Q: The target is a response regulator receiver domain-containing protein from Oceanospirillales, with this sequence: MTHLLLIDDDQDLRTMLSMLLNRENYQVTQVSGVDAGLQTLIKHNDIQLVITDIMMPDKTGVEGIPEILKKRPNIKILAISGGGRTLDKGFSLQSARLVGAHALLEKPFSKEQLLSTIKKLLNT

The starting design is a 66-residue minibinder: PEELLEKMLEEMEKYGNGEPPDEDALFDVGMEFLDKREEFGIEFNEEQREIFQELLQIFREVLEEN

Folding the sequences together gives this model.
């Protein structure tokens, strides 16, 4: 069973995504922030892909992605973006790509977009 | 926000009326609701939150049936 790490400060979003991903036979560990995600990666060497929101209040996903890759250079990273806290959502996604995200999804995304992106990342 | 609430209630009402589950529609409207809540930085009221929690429960049931 493929193990995913989901980093997002929105508990309702984590719940909805995890229900879908569990039905698709993924194991999902949920955390609310980057620092908890880093600790989880240290404790669980079987995590193959990180799904991280980039617009979080304490430490952004753009700040977190380099730290994740420093700990796990071969892990796959899917960055997701939403919310209106910045004037330029596209700038935040471009920054995530520049720091090493392997795929980007802008919220709101469809079920198919999420699942196909995860499958693609896990097969590369 | 009021239009998103109506969309959620519409999808939930279809399920309650015995229509075939529309898993994609439930996911889409739930994602849209959460995105708008985050985008505006304004918490929805207690009623809106309760309706969303009910949508999550329906989505769970639909996923378990498939």
């Amino acid at each position: 069973m493929t193990h995913l790490l989901l980093i997002d400060d929105d508990q309702d979003l984590r719940t909805m995504l995890s229900m879908l991903l569990n039905r698709e036979n993924y194991q999902v560990t949920q955390v609310s922030g980057v620092d908890a995600g880093l600790q989880t990666l240290i404790k669980h060497n079987d995590i193959q892909l990180v799904i991280t929101d980039i617009m979080m209040p304490d430490k952004t996903g753009v700040e977190g992605i380099p730290e994740i890759l420093k700990k796990r250079p071969n892990i796959k990273i899917l960055a997701i973006s939403g919310g209106g806290r910045t004037l330029d959502k596209g700038f935040s996604l471009q920054s995530a790509r520049l720091v090493g995200a392997h795929a980007l999804l802008e919220k709101p995304f469809s079920k198919e977009q999420l699942l196909s992106t995860i499958k693609k990342l896990l097969n590369t | 926000p009021e239009e998103l609430l109506e969309k959620m209630l519409e999808e939930m009402e279809k399920y309650g009326n015995g229509e075939p589950p529309d898993e994609d529609a439930l996911f889409d409207v739930g994602m849209e609701f959460l995105d708008k809540r985050e985008e505006f930085g304004i918490e929805f009221n207690e009623e809106q939150r309760e309706i969303f929690q009910e949508l999550l429960q329906i989505f769970r049931e639909v996923l378990e049936e498939n």

Where do they meet?

A: All structures and binding effects here are computed, and none is measured. The binder's second and third helices cover a hydrophobic patch formed by the target's Leu13, Met16, Leu17, Met19, Leu20, Pro108 and Phe109. Around it lie the target's acidic Asp10, Asp12 and Asp53, its basic Arg23, Lys107 and Lys111, and a loop carrying Gly83 and Gly84.

Q: Tell me whether F27S with R60Y affects binding.

A: It seems to: predicted binding weakens greatly, and the mutant has no reliable pose. In the starting design, the binder's Phe27, on helix 2, rests against the target's Leu17, Leu20, Phe109, Ser110 and Lys111, while Arg60, on helix 3, lies on the target's Met19. A small, polar serine probably cannot fill the ring's place, though the pair leaves each mutation's share unknown.

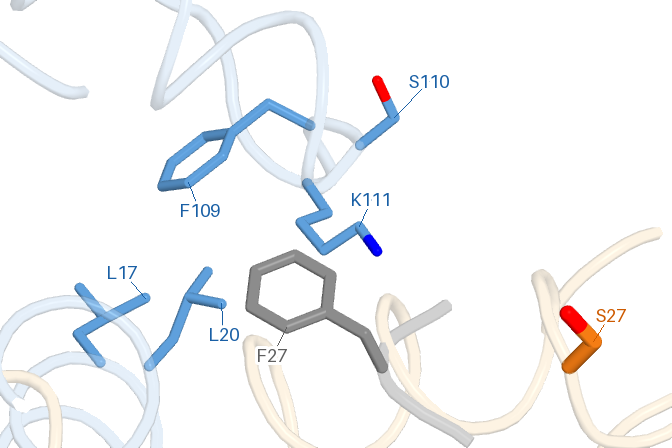
F27S laid onto the earlier pose near target Leu17, Leu20 and Phe109, with the old side chain gray, the new one orange and target residues blue. Dashes in these pictures mark polar contacts in a single prediction; the description keeps to bonds found in a majority of the models.

Q: With E23D and R37Y, would you call the binder stronger or weaker?

A: Much weaker, by prediction. On helix 2, the binder's Glu23 forms salt bridges with the target's Arg23 and Lys111; the shorter aspartate keeps only Lys111. The binder's Arg37 pairs with the target's Asp10 and Asp12, whereas tyrosine finds no lasting partner. Losing charge pairs at both ends of the helix plausibly explains the drop.

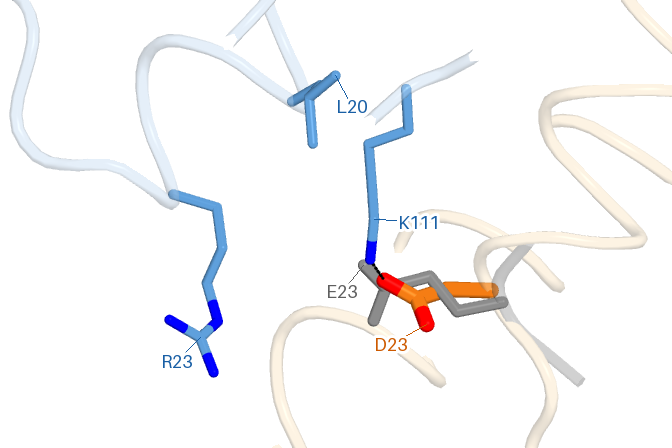
E23D beside target Leu20, Arg23 and Lys111.

Q: What is the net effect of G30M?

A: A net gain in predicted binding. The binder's Gly30, on helix 2, hardly reaches the target's Met16. Methionine packs against it, and the binder's Phe27 now does too. Filling that hydrophobic gap apparently outweighs the contacts that the binder's Asp35 and Glu39 lose with the target's Gly83. This mutant becomes the working design.

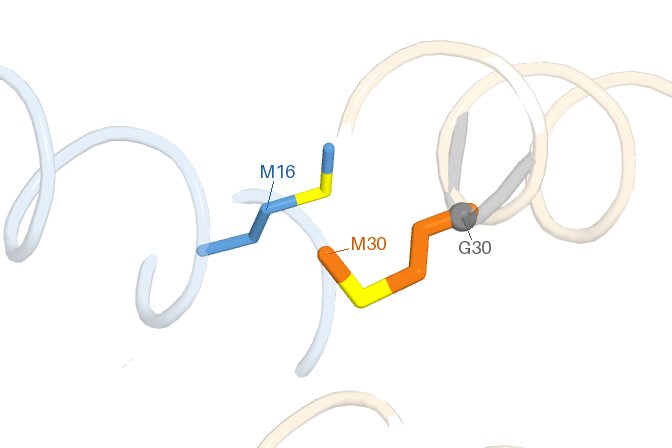
G30M beside target Met16.

Q: Does R37K improve recognition of the target?

A: No; predicted recognition is essentially unaffected. Lysine keeps the salt bridges that the binder's Arg37 makes with the target's Asp10 and Asp12, suggesting that either long, positive side chain serves. The working design keeps arginine.

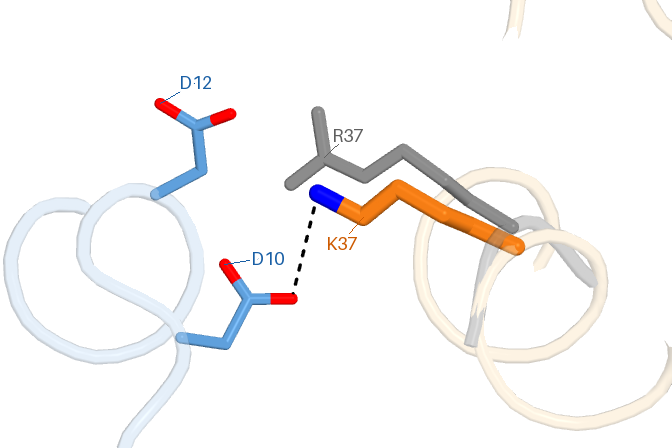
R37K beside target Asp10 and Asp12.

Q: Would M31Y with E39Y make the complex more or less stable?

A: Less stable, as modelled, so neither is kept. The binder's Met31, on helix 2, nestles among the target's Leu13, Met16, Pro108 and Phe109; tyrosine holds these and adds Lys107. Tyr39 keeps the glutamate's contact with the target's Gly84 and adds Arg85. However, the binder's Phe59 leaves the target's Leu20, so the bulky rings may disturb the fit elsewhere.

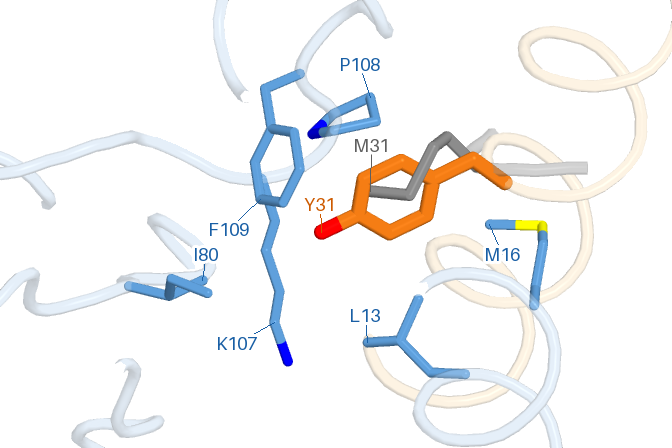
M31Y among target Leu13, Met16, Lys107, Pro108 and Phe109.

Q: Tell me whether R60K affects binding.

A: It doesn't appear to in the predictions. Lysine lies on the target's Met19 much as arginine does. Elsewhere, the binder's Asp35 regains a hydrogen bond to the backbone of target Gly83, while its Lys36 comes near the like-charged target Arg85. The working design is unchanged.

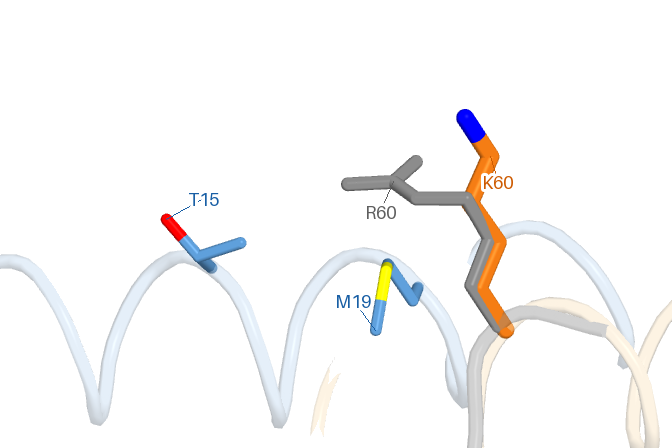
R60K near target Thr15 and Met19.

Q: Would E38Q give a stronger or weaker binder?

A: Neither; predicted binding is comparable. The binder's Glu38, on helix 2, contacts the target's Gly83 and forms a salt bridge with Lys107, but sits close to the negative Asp53. Glutamine retains only a hydrogen bond to Lys107. Relief from repulsion may offset the lost attraction. Glutamate stays.

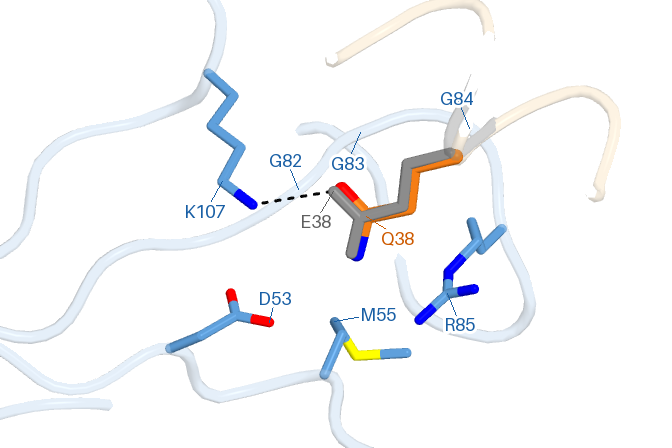
E38Q near target Asp53, Gly83 and Lys107.

Q: What is the net effect of adding L34S and E39D to the working design?

A: A net loss in predicted binding, so both are dropped. The binder's Leu34, on helix 2, packs against the target's Asp12 and Leu13; serine trades that for a hydrogen bond to Asp10. Asp39 stays against the target's Gly84 and adds a hydrogen bond to its backbone. The new polar contacts may not repay the lost leucine packing, but neither mutation is seen alone.

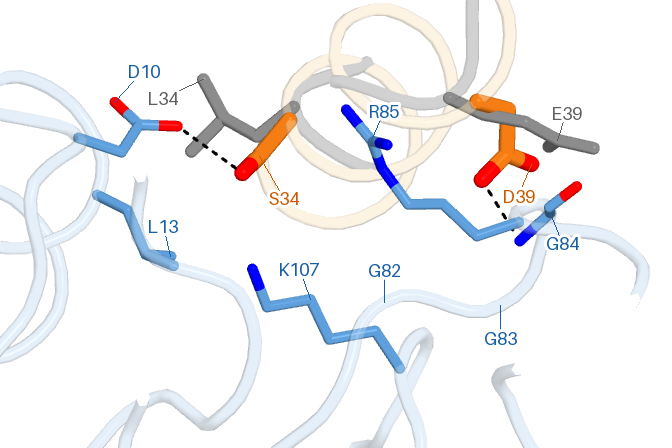
L34S and E39D near target Asp10, Leu13, Gly83 and Gly84.

Q: Does L63D improve recognition?

A: No, predicted recognition worsens sharply. The binder's Leu63, on helix 3, covers the target's Met19, Leu20 and Arg23. Aspartate touches only Arg23, without forming a salt bridge. A short, charged side chain evidently suits this hydrophobic surface poorly, and leucine stays.

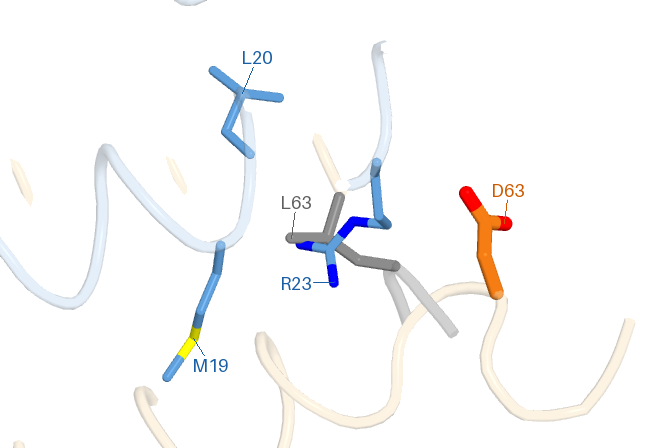
L63D beside target Met19, Leu20 and Arg23.

Q: If E23K went in, would the complex be more or less stable?

A: Less stable, according to the prediction. The binder's Glu23 loses its salt bridges to the target's Arg23 and Lys111, and the new lysine only grazes Lys111. That is consistent with putting a positive charge beside positive partners. The mutation is not carried forward.

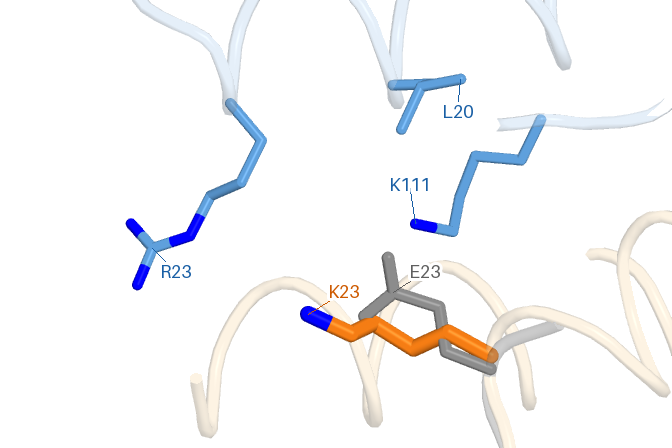
E23K near target Leu20, Arg23 and Lys111.

Q: Tell me whether E23K together with R37Y affects binding.

A: It seems to: modelled binding falls far below the working design's. Neither new residue holds a steady contact, so the bridges to the target's Arg23, Lys111, Asp10 and Asp12 from these positions are gone. The loss exceeds that of E23K alone, which suggests R37Y carries its own cost. Neither is kept.

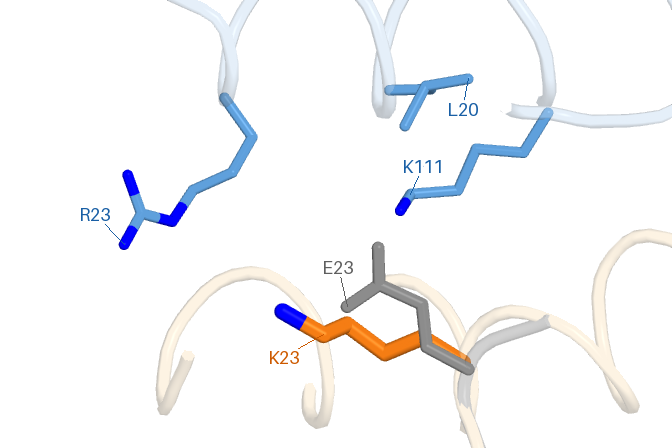
E23K in the double mutant, near target Leu20, Arg23 and Lys111.

Q: Would M12I with E39K make a stronger or weaker binder?

A: Stronger, by prediction, and this becomes the working design. Binder position 12, on helix 1, has no steady target contact as methionine or isoleucine. At the end of helix 2, Glu39 packs on the target's Gly84, while lysine merely brushes Gly83 and Gly84. These contacts don't explain the gain, and neither mutation can be credited alone.

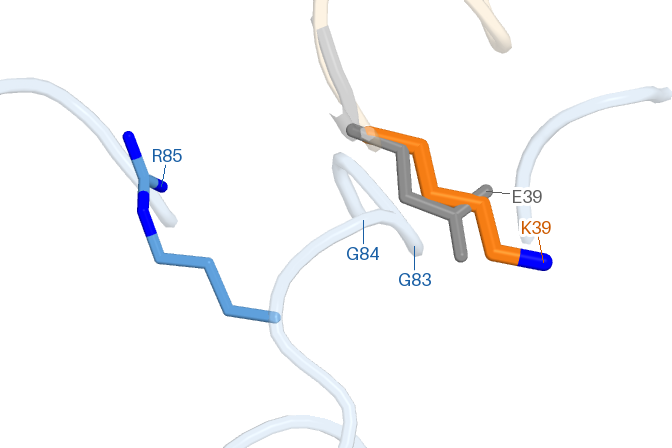
E39K near target Gly83, Gly84 and Arg85.

Q: What is the net effect of Q57V?

A: No net effect is predicted. Binder position 57, on helix 3, makes no lasting contact with the target as either residue, which probably explains the indifference. Glutamine stays.

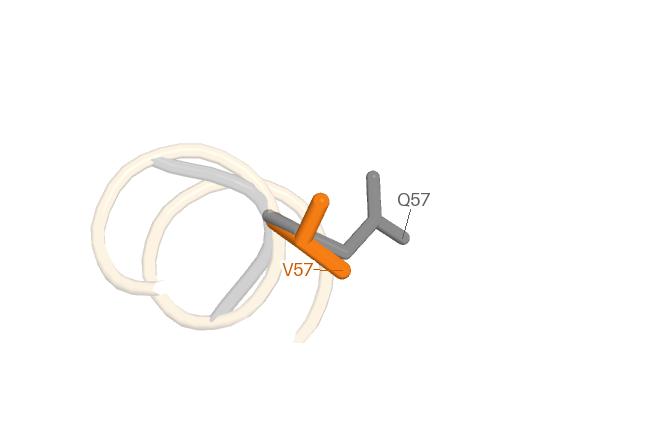
Q57V, with no target residue close enough to be drawn.

Q: Does F27D with L56N improve recognition?

A: No, predicted recognition is far worse, and no dependable pose emerges. In the working design, Phe27 sits among the target's Met16, Leu17, Leu20 and Phe109, and Leu56, on helix 3, covers the target's Thr15, Met16 and Met19. Polar replacements probably strip hydrophobic packing from both helices, although their effects can't be separated. Both are discarded.

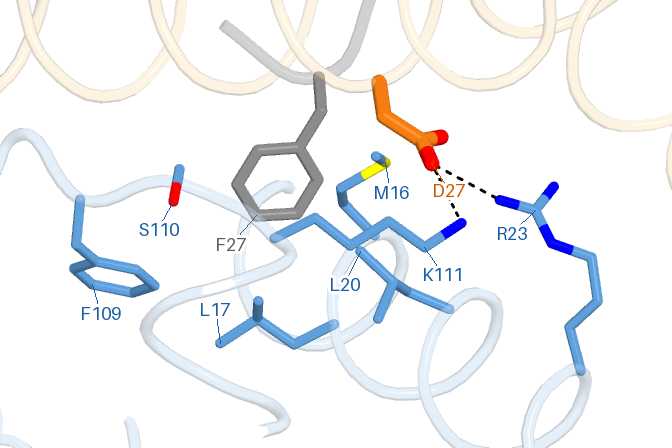
F27D near target Met16, Leu17, Leu20 and Phe109.

Q: Would R60G leave the complex more or less stable?

A: About equally stable, as computed. Glycine gives up nearly all of the packing between the binder's Arg60 and the target's Met19, so that contact seems to contribute little. This also points toward F27S in the earlier loss with R60Y, though a tyrosine could cause trouble that glycine doesn't. Arginine stays.

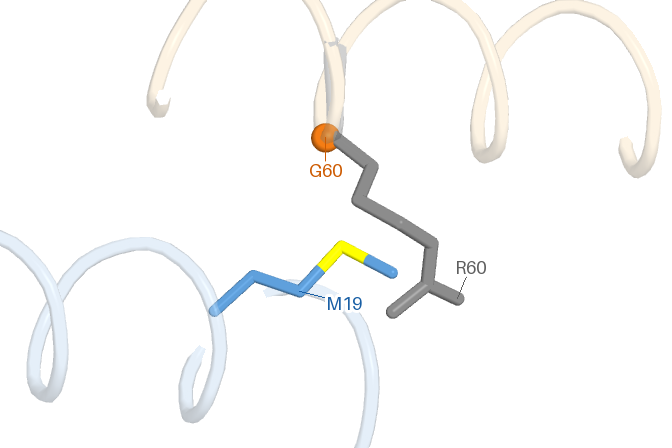
R60G near target Met19.

Q: Tell me whether R37K affects binding now that the working design carries M12I and E39K.

A: It doesn't appear to; predicted binding is again similar. Lysine preserves the salt bridges to the target's Asp10 and Asp12, supporting the idea that charge is what matters here. The working design is unchanged.

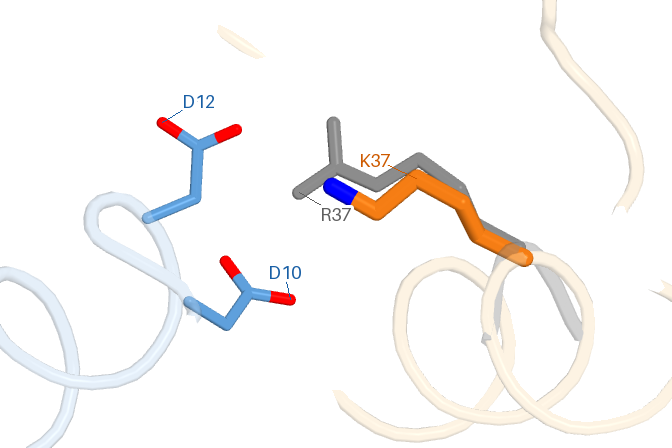
R37K in the updated design, beside target Asp10 and Asp12.

Q: With M31F and F52K, is the binder stronger or weaker?

A: Much weaker, in the prediction. Phe31 keeps the methionine's contacts and adds the target's Lys107, as tyrosine did. On helix 3, Lys52 still packs on the target's Asp12, like the phenylalanine before it, and adds a salt bridge. Yet the binder's Phe27 loses the target's Phe109, its Asp35 loses Lys107, and its Gln53 loses a hydrogen bond to Asp12. Its Glu38 also nears the like-charged target Asp10. A ring at 31 may crowd its neighbours, but F52K could equally be responsible.

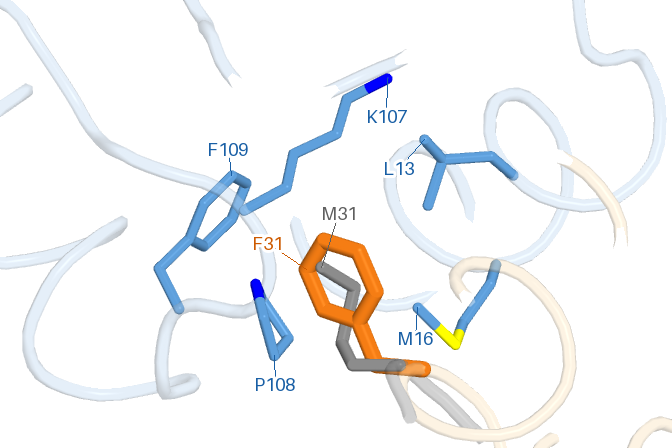
M31F among target Leu13, Met16, Lys107, Pro108 and Phe109.

Q: Which design is best overall?

A: The one carrying M12I, G30M and E39K. Its interface is confidently modelled, and it is predicted to bind far better than the starting design.

Its sequence is: PEELLEKMLEEIEKYGNGEPPDEDALFDVMMEFLDKREKFGIEFNEEQREIFQELLQIFREVLEEN

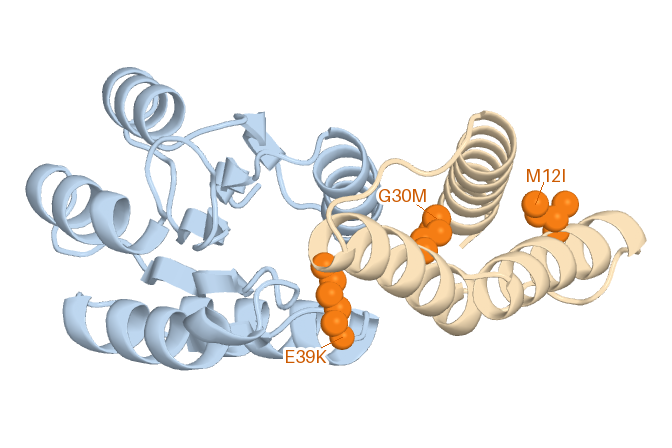
The final complex, with the target pale blue, the binder pale orange and side chains that differ from the start as orange spheres.

Q: What does this target want from a binder?

A: The predictions favor a hydrophobic centre with matched charges around it. On the binder, that means methionine at 30 against the target's Met16, and leucine at 63 over the target's Met19 and Leu20. Binder Phe27, Met31, Leu34, Phe52, Leu56 and Phe59 supply further packing, though none is changed alone.

At the rim, they favor glutamate at binder position 23, facing the target's Arg23 and Lys111, and arginine or lysine at 37, facing the target's Asp10 and Asp12. Ile12 and Lys39 are favored as a pair, for unclear reasons. Binder positions 38, 57 and 60 tolerate the single substitutions tried.

They argue against aspartate at 63, lysine at 23 and tyrosine at 37. On evidence from paired mutations only, they also disfavor polar residues at 27, 34, 52 and 56, and aromatic rings at 31, even where these add contacts.